Target, flagellin from Alphaproteobacteria: MTALLSRNPAAAYRRVEVDARIEAARGGELTRICLEEVVTALGQALLAIERNPGVAPREALARAHGIALWLGRSVDPANPLHEALVQFYGGLASLIRRNMVRAVPEEIAQVRCDFADLLEAAEAS

Starting nanobody, numbered sequentially along its chain: QVQLVETGGGLVQPGGSLRLSCTASGFISIIDRMHWVRQAPGKGLEWLSSILVINGATSYADSVKGRFTISRDNAKNTLYLQMNSLQPDDTAVYFCARARRIYDGSVKIYWGQGTQVTVSS

Here is the predicted structure of the unmutated complex.
């Protein structure tokens, strides 16, 4: 989940800031940061579609897809909901990947909503 | 594709107990909220209880609080409703439901087929 250096200085700055939060995070806080980032990336994908209808927002979707895959791989095997969490993240990652081929805004919005619901549940605990 | 099947209904005497089960035949998302809802003869739907899958948070209608207990077995993908101190006005068809929040702010509800509970001497 290391931030990638970018030729866009503003984007590079945000990636360095996110990496610093990840390095400082422990356990559940790291998951929360990743959930926030995937929700943000999917929001950026929706905005990109609004600005350029008919163009798949592959950069934002690729970022969201990578985070979703990482979330699925990082589920604690001892978690009693391990299988359910892996299925959740894997199902959403699959939907993001499909939208990189042909973007369906309603599908992207639903994936974003599902991640946001998980983030909300994690915050309430 | 996911089907909800309720079992455990039947005839019981006043003051008795029953445990209802709701088994899902497919994937239930951890962000889903599971519900028990009943419909008495000639009446509308009455929400009874809910549980959020991921954290187990429960909620109850005042009419059943203290008598009914919702629970879930993650390994069996099964939702339960333990019903104690049953009274004749608990007679109803009991439904299991799965609720998912939709991006537009609405809630999509997937219903089971229901199981009959009759409380009679």
């Amino acid at each position: 989940m290391t931030a990638l250096l970018s030729r866009n200085p503003a984007a590079a700055y945000r990636r360095v800031e996110v990496d610093a939060r990840i390095e400082a995070a422990r356990g559940g806080e790291l998951t929360r940061i990743c959930l926030e980032e995937v929700v943000t990336a999917l929001g950026q994908a929706l905005l990109a579609i609004e600005r350029n209808p008919g163009v798949a927002p592959r950069e934002a979707l690729a970022r969201a897809h990578g985070i979703a895959l990482w979330l699925g791989r990082s589920v604690d095997p001892a978690n009693p909901l391990h299988e359910a969490l892996v299925q959740f993240y894997g199902g959403l990652a699959s939907l993001i990947r499909r939208n990189m081929v042909r973007a369906v805004p309603e599908e992207i919005a639903q994936v974003r909503c599902d991640f946001a619901d998980l983030l909300e549940a994690a915050e309430a605990s | 594709q996911v089907q909800l099947v309720e079992t455990g209904g039947g005839l019981v005497q006043p003051g008795g107990s029953l445990r209802l089960s709701c088994t899902a035949s497919g994937f239930i998302s951890i962000i889903d909220r599971m519900h028990w809802v009943r419909q008495a003869p000639g009446k509308g739907l009455e929400w009874l209880s809910s549980i959020l899958v991921i954290n187990g948070a429960t909620s109850y209608a005042d009419s059943v609080k203290g008598r009914f207990t919702i629970s879930r077995d993650n390994a069996k993908n099964t939702l339960y409703l333990q019903m104690n101190s049953l009274q004749p006005d608990d007679t109803a068809v009991y439904f299991c439901a799965r609720a998912r929040r939709i991006y537009d702010g609405s809630v999509k509800i997937y219903w089971g087929q229901g199981t009959q509970v009759t409380v009679s001497s």

All structures and outcomes here are computed predictions, not laboratory measurements.

## Round 1: Leu52

Phenylalanine in place of the binder's Leu52, in CDR2, ranks higher. Leucine only grazes target Ala121, whereas the larger ring rests against both Ala121 and Asp117. Elsewhere, binder Arg33 gains salt bridges to target Asp117 and Glu120, and binder Ile54 meets Ala121, though CDR1 loses contact with target Ala84 and Gln87. Better filling of the interface probably explains the gain. This variant becomes the parent, the design on which further mutations are made.

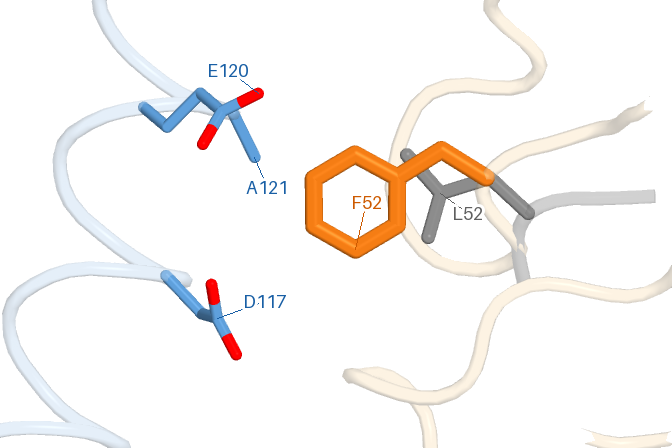
Phenylalanine (orange) in place of Leu52 (gray), with target Asp117, Glu120 and Ala121 (blue). Only one of the repeated predictions is pictured each time, with dashes for its possible hydrogen bonds; some don't hold up in repeat predictions, and the text doesn't count them.

## Round 2: Arg101

Lysine in place of Arg101, in CDR3, ranks about level with the parent, which stays. Lysine preserves the salt bridges to target Asp117 and Glu120 and the backbone hydrogen bond to Gln110, suggesting that either positive side chain serves. Some CDR2 contacts with target Asp117 and Ala121 lapse at no evident cost.

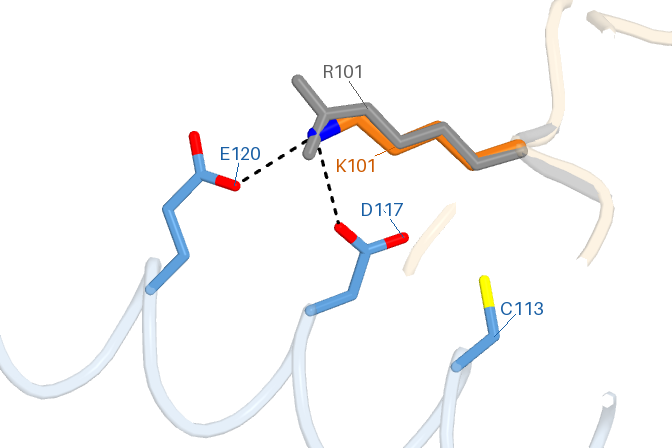
Lysine in place of Arg101, with target Cys113, Asp117 and Glu120.

## Round 3: Arg100 and Arg101

With isoleucine in place of Arg100 and histidine in place of Arg101, the design ranks far lower. The parent's arginines pair with target Asp114, Asp117 and Glu120, an acidic stretch of helix. The variant cannot be placed reliably, so lost charge pairing is only a likely explanation.

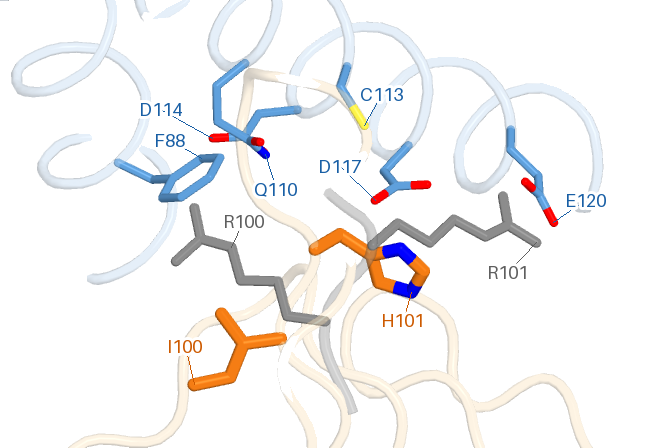
Isoleucine and histidine in place of Arg100 and Arg101, overlaid on the parent's pose, with target Asp114, Asp117 and Glu120.

## Round 4: Arg100 and Arg101

Histidine in place of Arg100, with tyrosine in place of Arg101, is expected to hurt greatly. Again no dependable binding arrangement emerges. Tyrosine is uncharged and histidine mostly so at neutral pH, so their ability to hydrogen bond is probably a poor substitute for salt bridges.

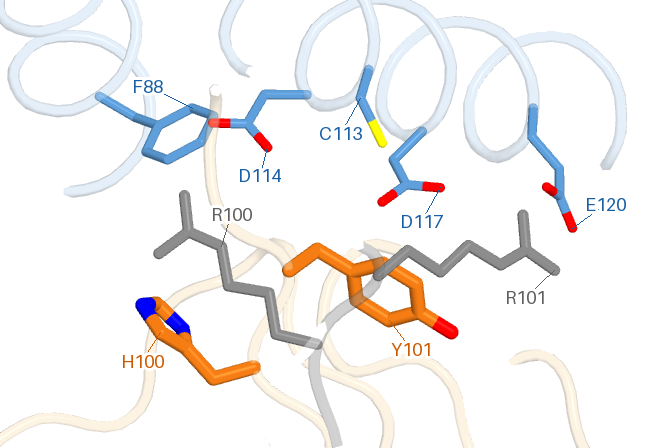
Histidine and tyrosine in place of Arg100 and Arg101, overlaid on the parent's pose, with target Asp114, Asp117 and Glu120.

## Round 5: Arg100 and Tyr103

Asparagine in place of Arg100 and lysine in place of Tyr103 make the modelled interaction much weaker. The mutations remove both the charge that pairs with target Asp114 and the ring lying against target Glu106, Ala109 and Gln110. The new contacts are too uncertain to read, and neither mutation can be singled out.

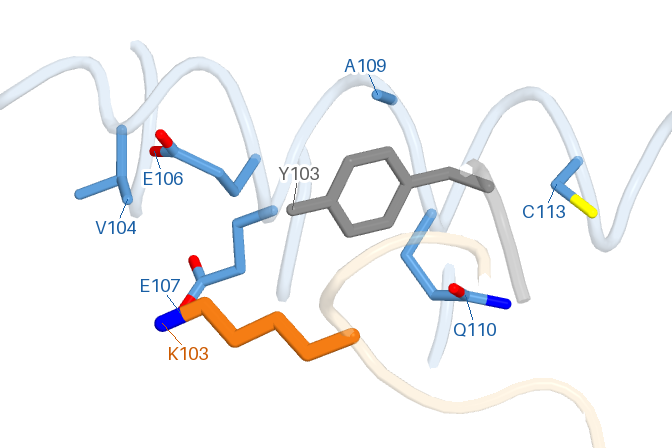
Lysine in place of Tyr103, overlaid on the parent's pose, with target Glu106, Ala109 and Gln110.

## Round 6: Ile30 and Tyr103

Valine in place of Ile30, together with arginine in place of Tyr103, ranks lower. In CDR1, valine retains contact with target Leu85 and Phe88 and adds Ala84. Arginine keeps the backbone hydrogen bond to target Gln110 but loses tyrosine's packing against it. That loss may matter, although this round alone cannot separate the mutations.

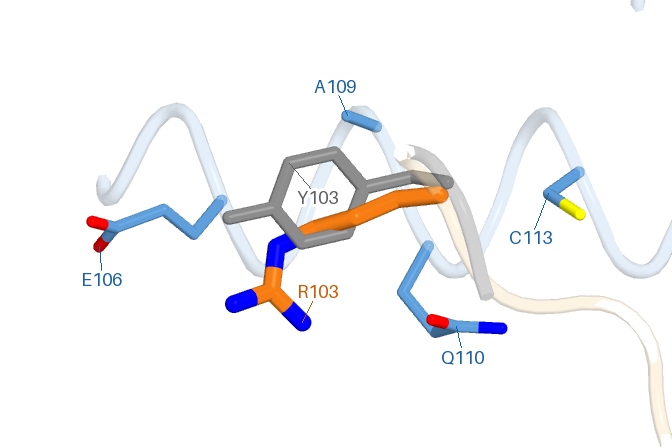
Arginine in place of Tyr103, with target Glu106, Ala109 and Gln110.

## Round 7: Arg101 and Ile102

With tryptophan in place of Arg101 and serine in place of Ile102, the modelled interaction gets far weaker. The variant's position on the target is uncertain. Isoleucine only brushes target Gln110 and Cys113 in the parent, so suspicion falls on losing arginine's salt bridges, but serine may contribute.

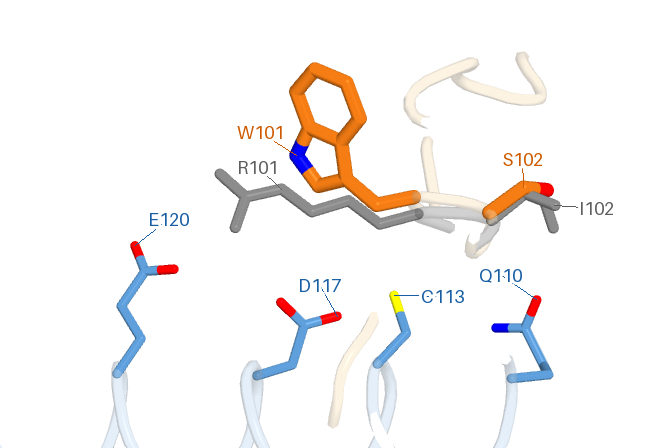
Tryptophan and serine in place of Arg101 and Ile102, with target Gln110, Cys113, Asp117 and Glu120.

## Round 8: Ile30

Valine in place of Ile30, now alone, is expected to help, and it joins Phe52 in the new parent. It again adds target Ala84 to the contacts with Leu85 and Phe88. The shorter branched side chain may seat more snugly on this hydrophobic patch. The round 6 variant differs from this one only by Arg103, which therefore accounts for that earlier drop.

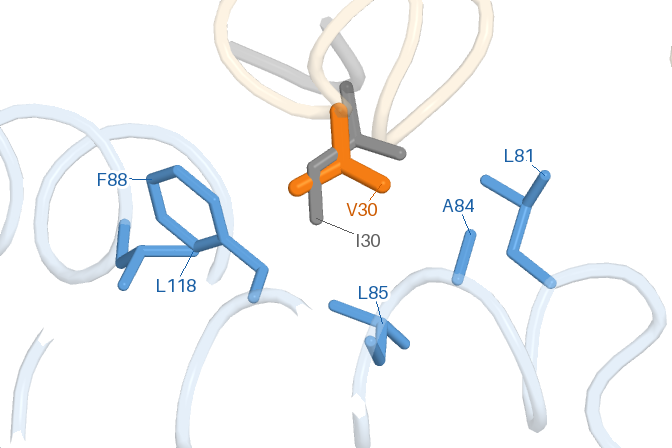
Valine in place of Ile30, with target Ala84, Leu85 and Phe88.

## Round 9: Ala57

Valine in place of Ala57, in CDR2, leaves the ranking essentially unchanged, and the parent stands. Neither side chain touches the target consistently, so the added bulk presumably has little to act on.

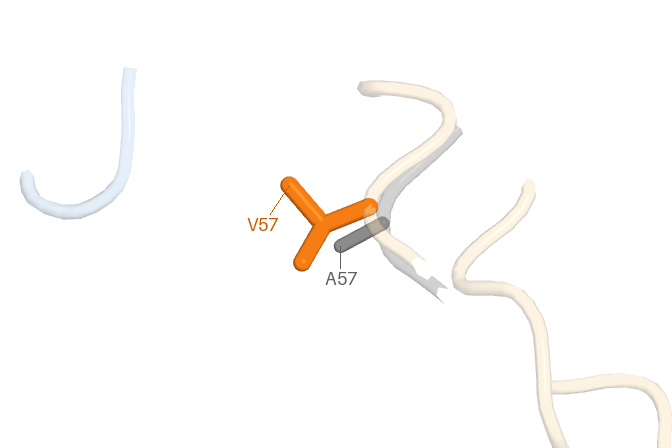
Valine in place of Ala57, with no target residue near enough to show.

## Round 10: Ile102

Arginine in place of Ile102 is expected to hurt. Both residues merely skim target Gln110 and Cys113, so the contacts do not explain the decline. An acidic target surface evidently does not reward positive charge at every CDR3 position.

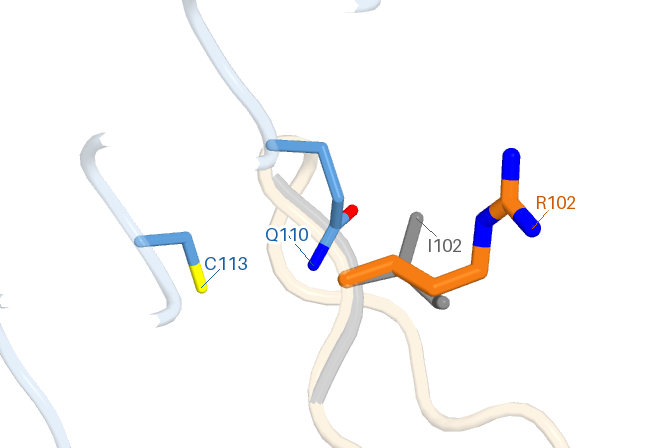
Arginine in place of Ile102, with target Gln110 and Cys113.

## Round 11: Asn55

Aspartate in place of Asn55, in CDR2, weakens the modelled interaction. Asparagine sits against target Ala121, while aspartate hardly reaches it. The two are similar in shape, which points to negative charge being unwelcome near the acidic helix.

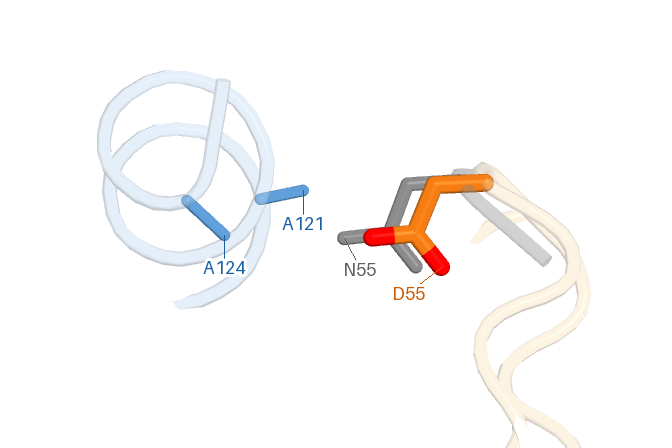
Aspartate in place of Asn55, with target Ala121 and Ala124.

## Round 12: Arg33 and Ile54

A variant with tyrosine in place of Arg33 and valine in place of Ile54 ranks lower. Arginine's salt bridges to target Asp117 and Glu120 disappear, and tyrosine finds no lasting partner. Binder position 54 exchanges target Leu85 and Ala121 for Leu118, while binder Phe27 regains target Gln87. The lost bridges are a plausible cause, though not an isolated one.

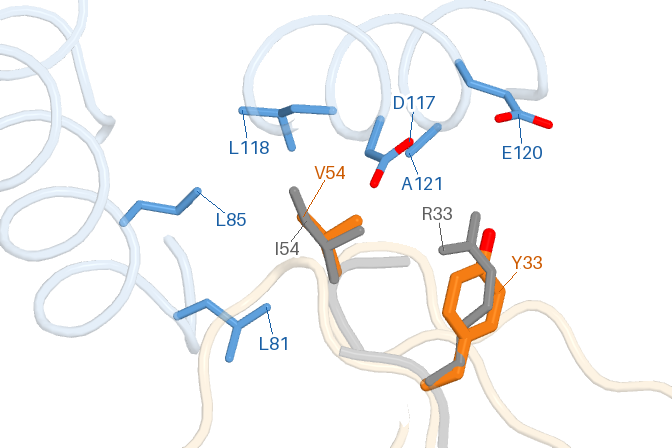
Tyrosine and valine in place of Arg33 and Ile54, with target Leu85, Asp117, Leu118, Glu120 and Ala121.

## Round 13: Arg100

Phenylalanine in place of Arg100 is expected to hurt. The ring leans on target Gln110, but the salt bridge to Asp114 is gone. This single mutation suggests that nonpolar contact does not repay the lost charge pair.

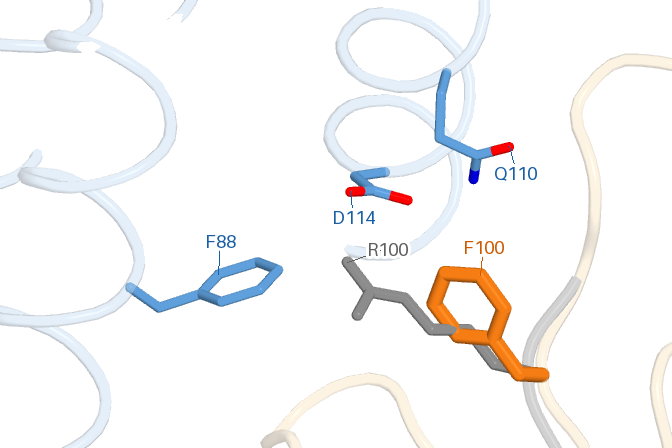
Phenylalanine in place of Arg100, with target Phe88, Gln110 and Asp114.

## Round 14: Tyr103

Aspartate in place of Tyr103 ranks far lower. Contact with target Ala109 and the backbone hydrogen bond to Gln110 survive, but packing against Glu106 and Gln110 does not. Since arginine also fares poorly here, the ring's broad surface seems to matter, and repulsion from target Glu106 may deepen aspartate's penalty.

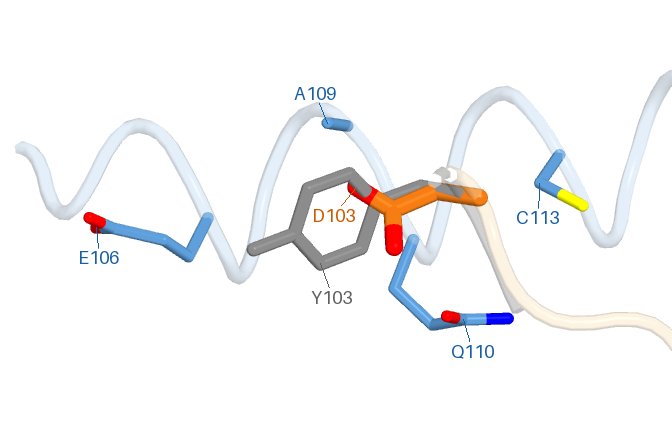
Aspartate in place of Tyr103, with target Glu106, Ala109 and Gln110.

## Round 15: Asn55

With phenylalanine in place of Asn55, the modelled interaction gets much weaker. The ring reaches target Ala122 as well as Ala121, but binder Arg33 loses its bridge to target Glu120, and binder Ile54 parts from target Ala121. The bulky side chain may gain its own contact by displacing others.

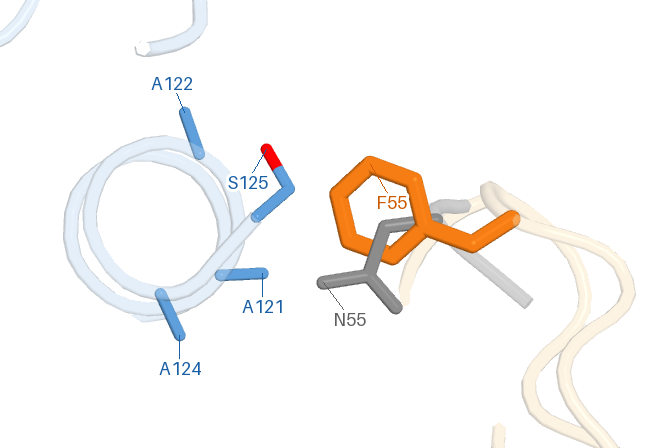
Phenylalanine in place of Asn55, with target Ala121, Ala122, Ala124 and Ser125.

## Round 16: Ile54 and Ala57

Valine in place of both Ile54 and Ala57 ranks higher, and both mutations are kept. Where isoleucine presses against target Leu85 and Ala121, binder Val54 lightly touches these along with Leu81 and Leu118. Binder Val57 just reaches target Ala124. Val57 alone makes no clear difference in round 9, so Val54 appears necessary, either by itself or in partnership. Such faint contacts do not explain the gain.

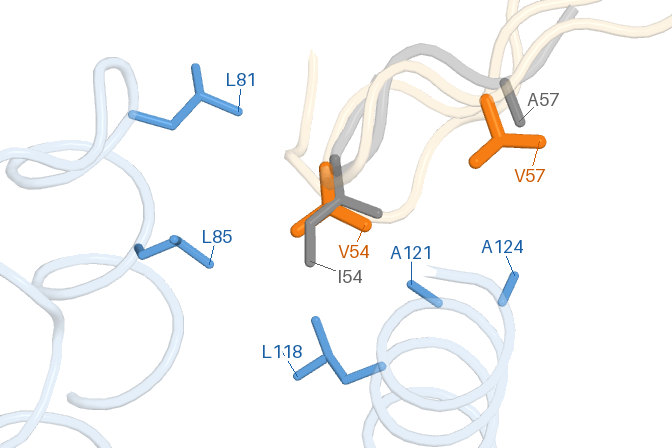
Valine in place of Ile54 and Ala57, with target Leu81, Leu85, Leu118, Ala121 and Ala124.

## The resulting design

The best design carries Val30, Phe52, Val54 and Val57. It ranks far higher than the starting nanobody, and its interface is predicted with confidence.

Final sequence: QVQLVETGGGLVQPGGSLRLSCTASGFISVIDRMHWVRQAPGKGLEWLSSIFVVNGVTSYADSVKGRFTISRDNAKNTLYLQMNSLQPDDTAVYFCARARRIYDGSVKIYWGQGTQVTVSS

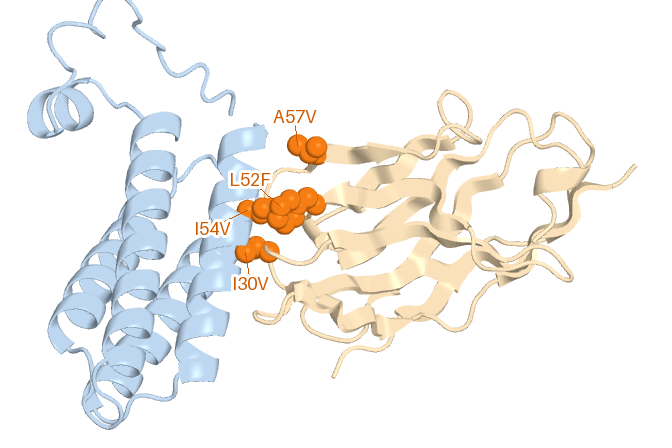
The final complex, with the target pale blue, the binder pale orange and the mutated side chains as orange spheres.

## What the target wants

The predictions favor positive charge facing the target's acidic helix: binder Arg100 opposite Asp114, and binder Arg33 and Arg101 opposite Asp117 and Glu120, with lysine an acceptable alternative at 101. Binder Tyr103 supplies an aromatic surface against target Glu106, Ala109 and Gln110.

They also favor branched hydrophobic side chains at binder positions 30 and 31, covering target Ala84, Leu85, Phe88 and Leu118, and phenylalanine at 52 against target Asp117 and Ala121. Nearby, compact residues do best: valines together at binder positions 54 and 57, and a neutral Asn55, which hydrogen bonds to the backbone of target Ala121.

The changes to avoid, on these predictions, are removing the salt-bridging charges, exchanging the binder's Tyr103 for a charged residue, adding arginine at 102, and placing negative charge or a bulky ring at 55.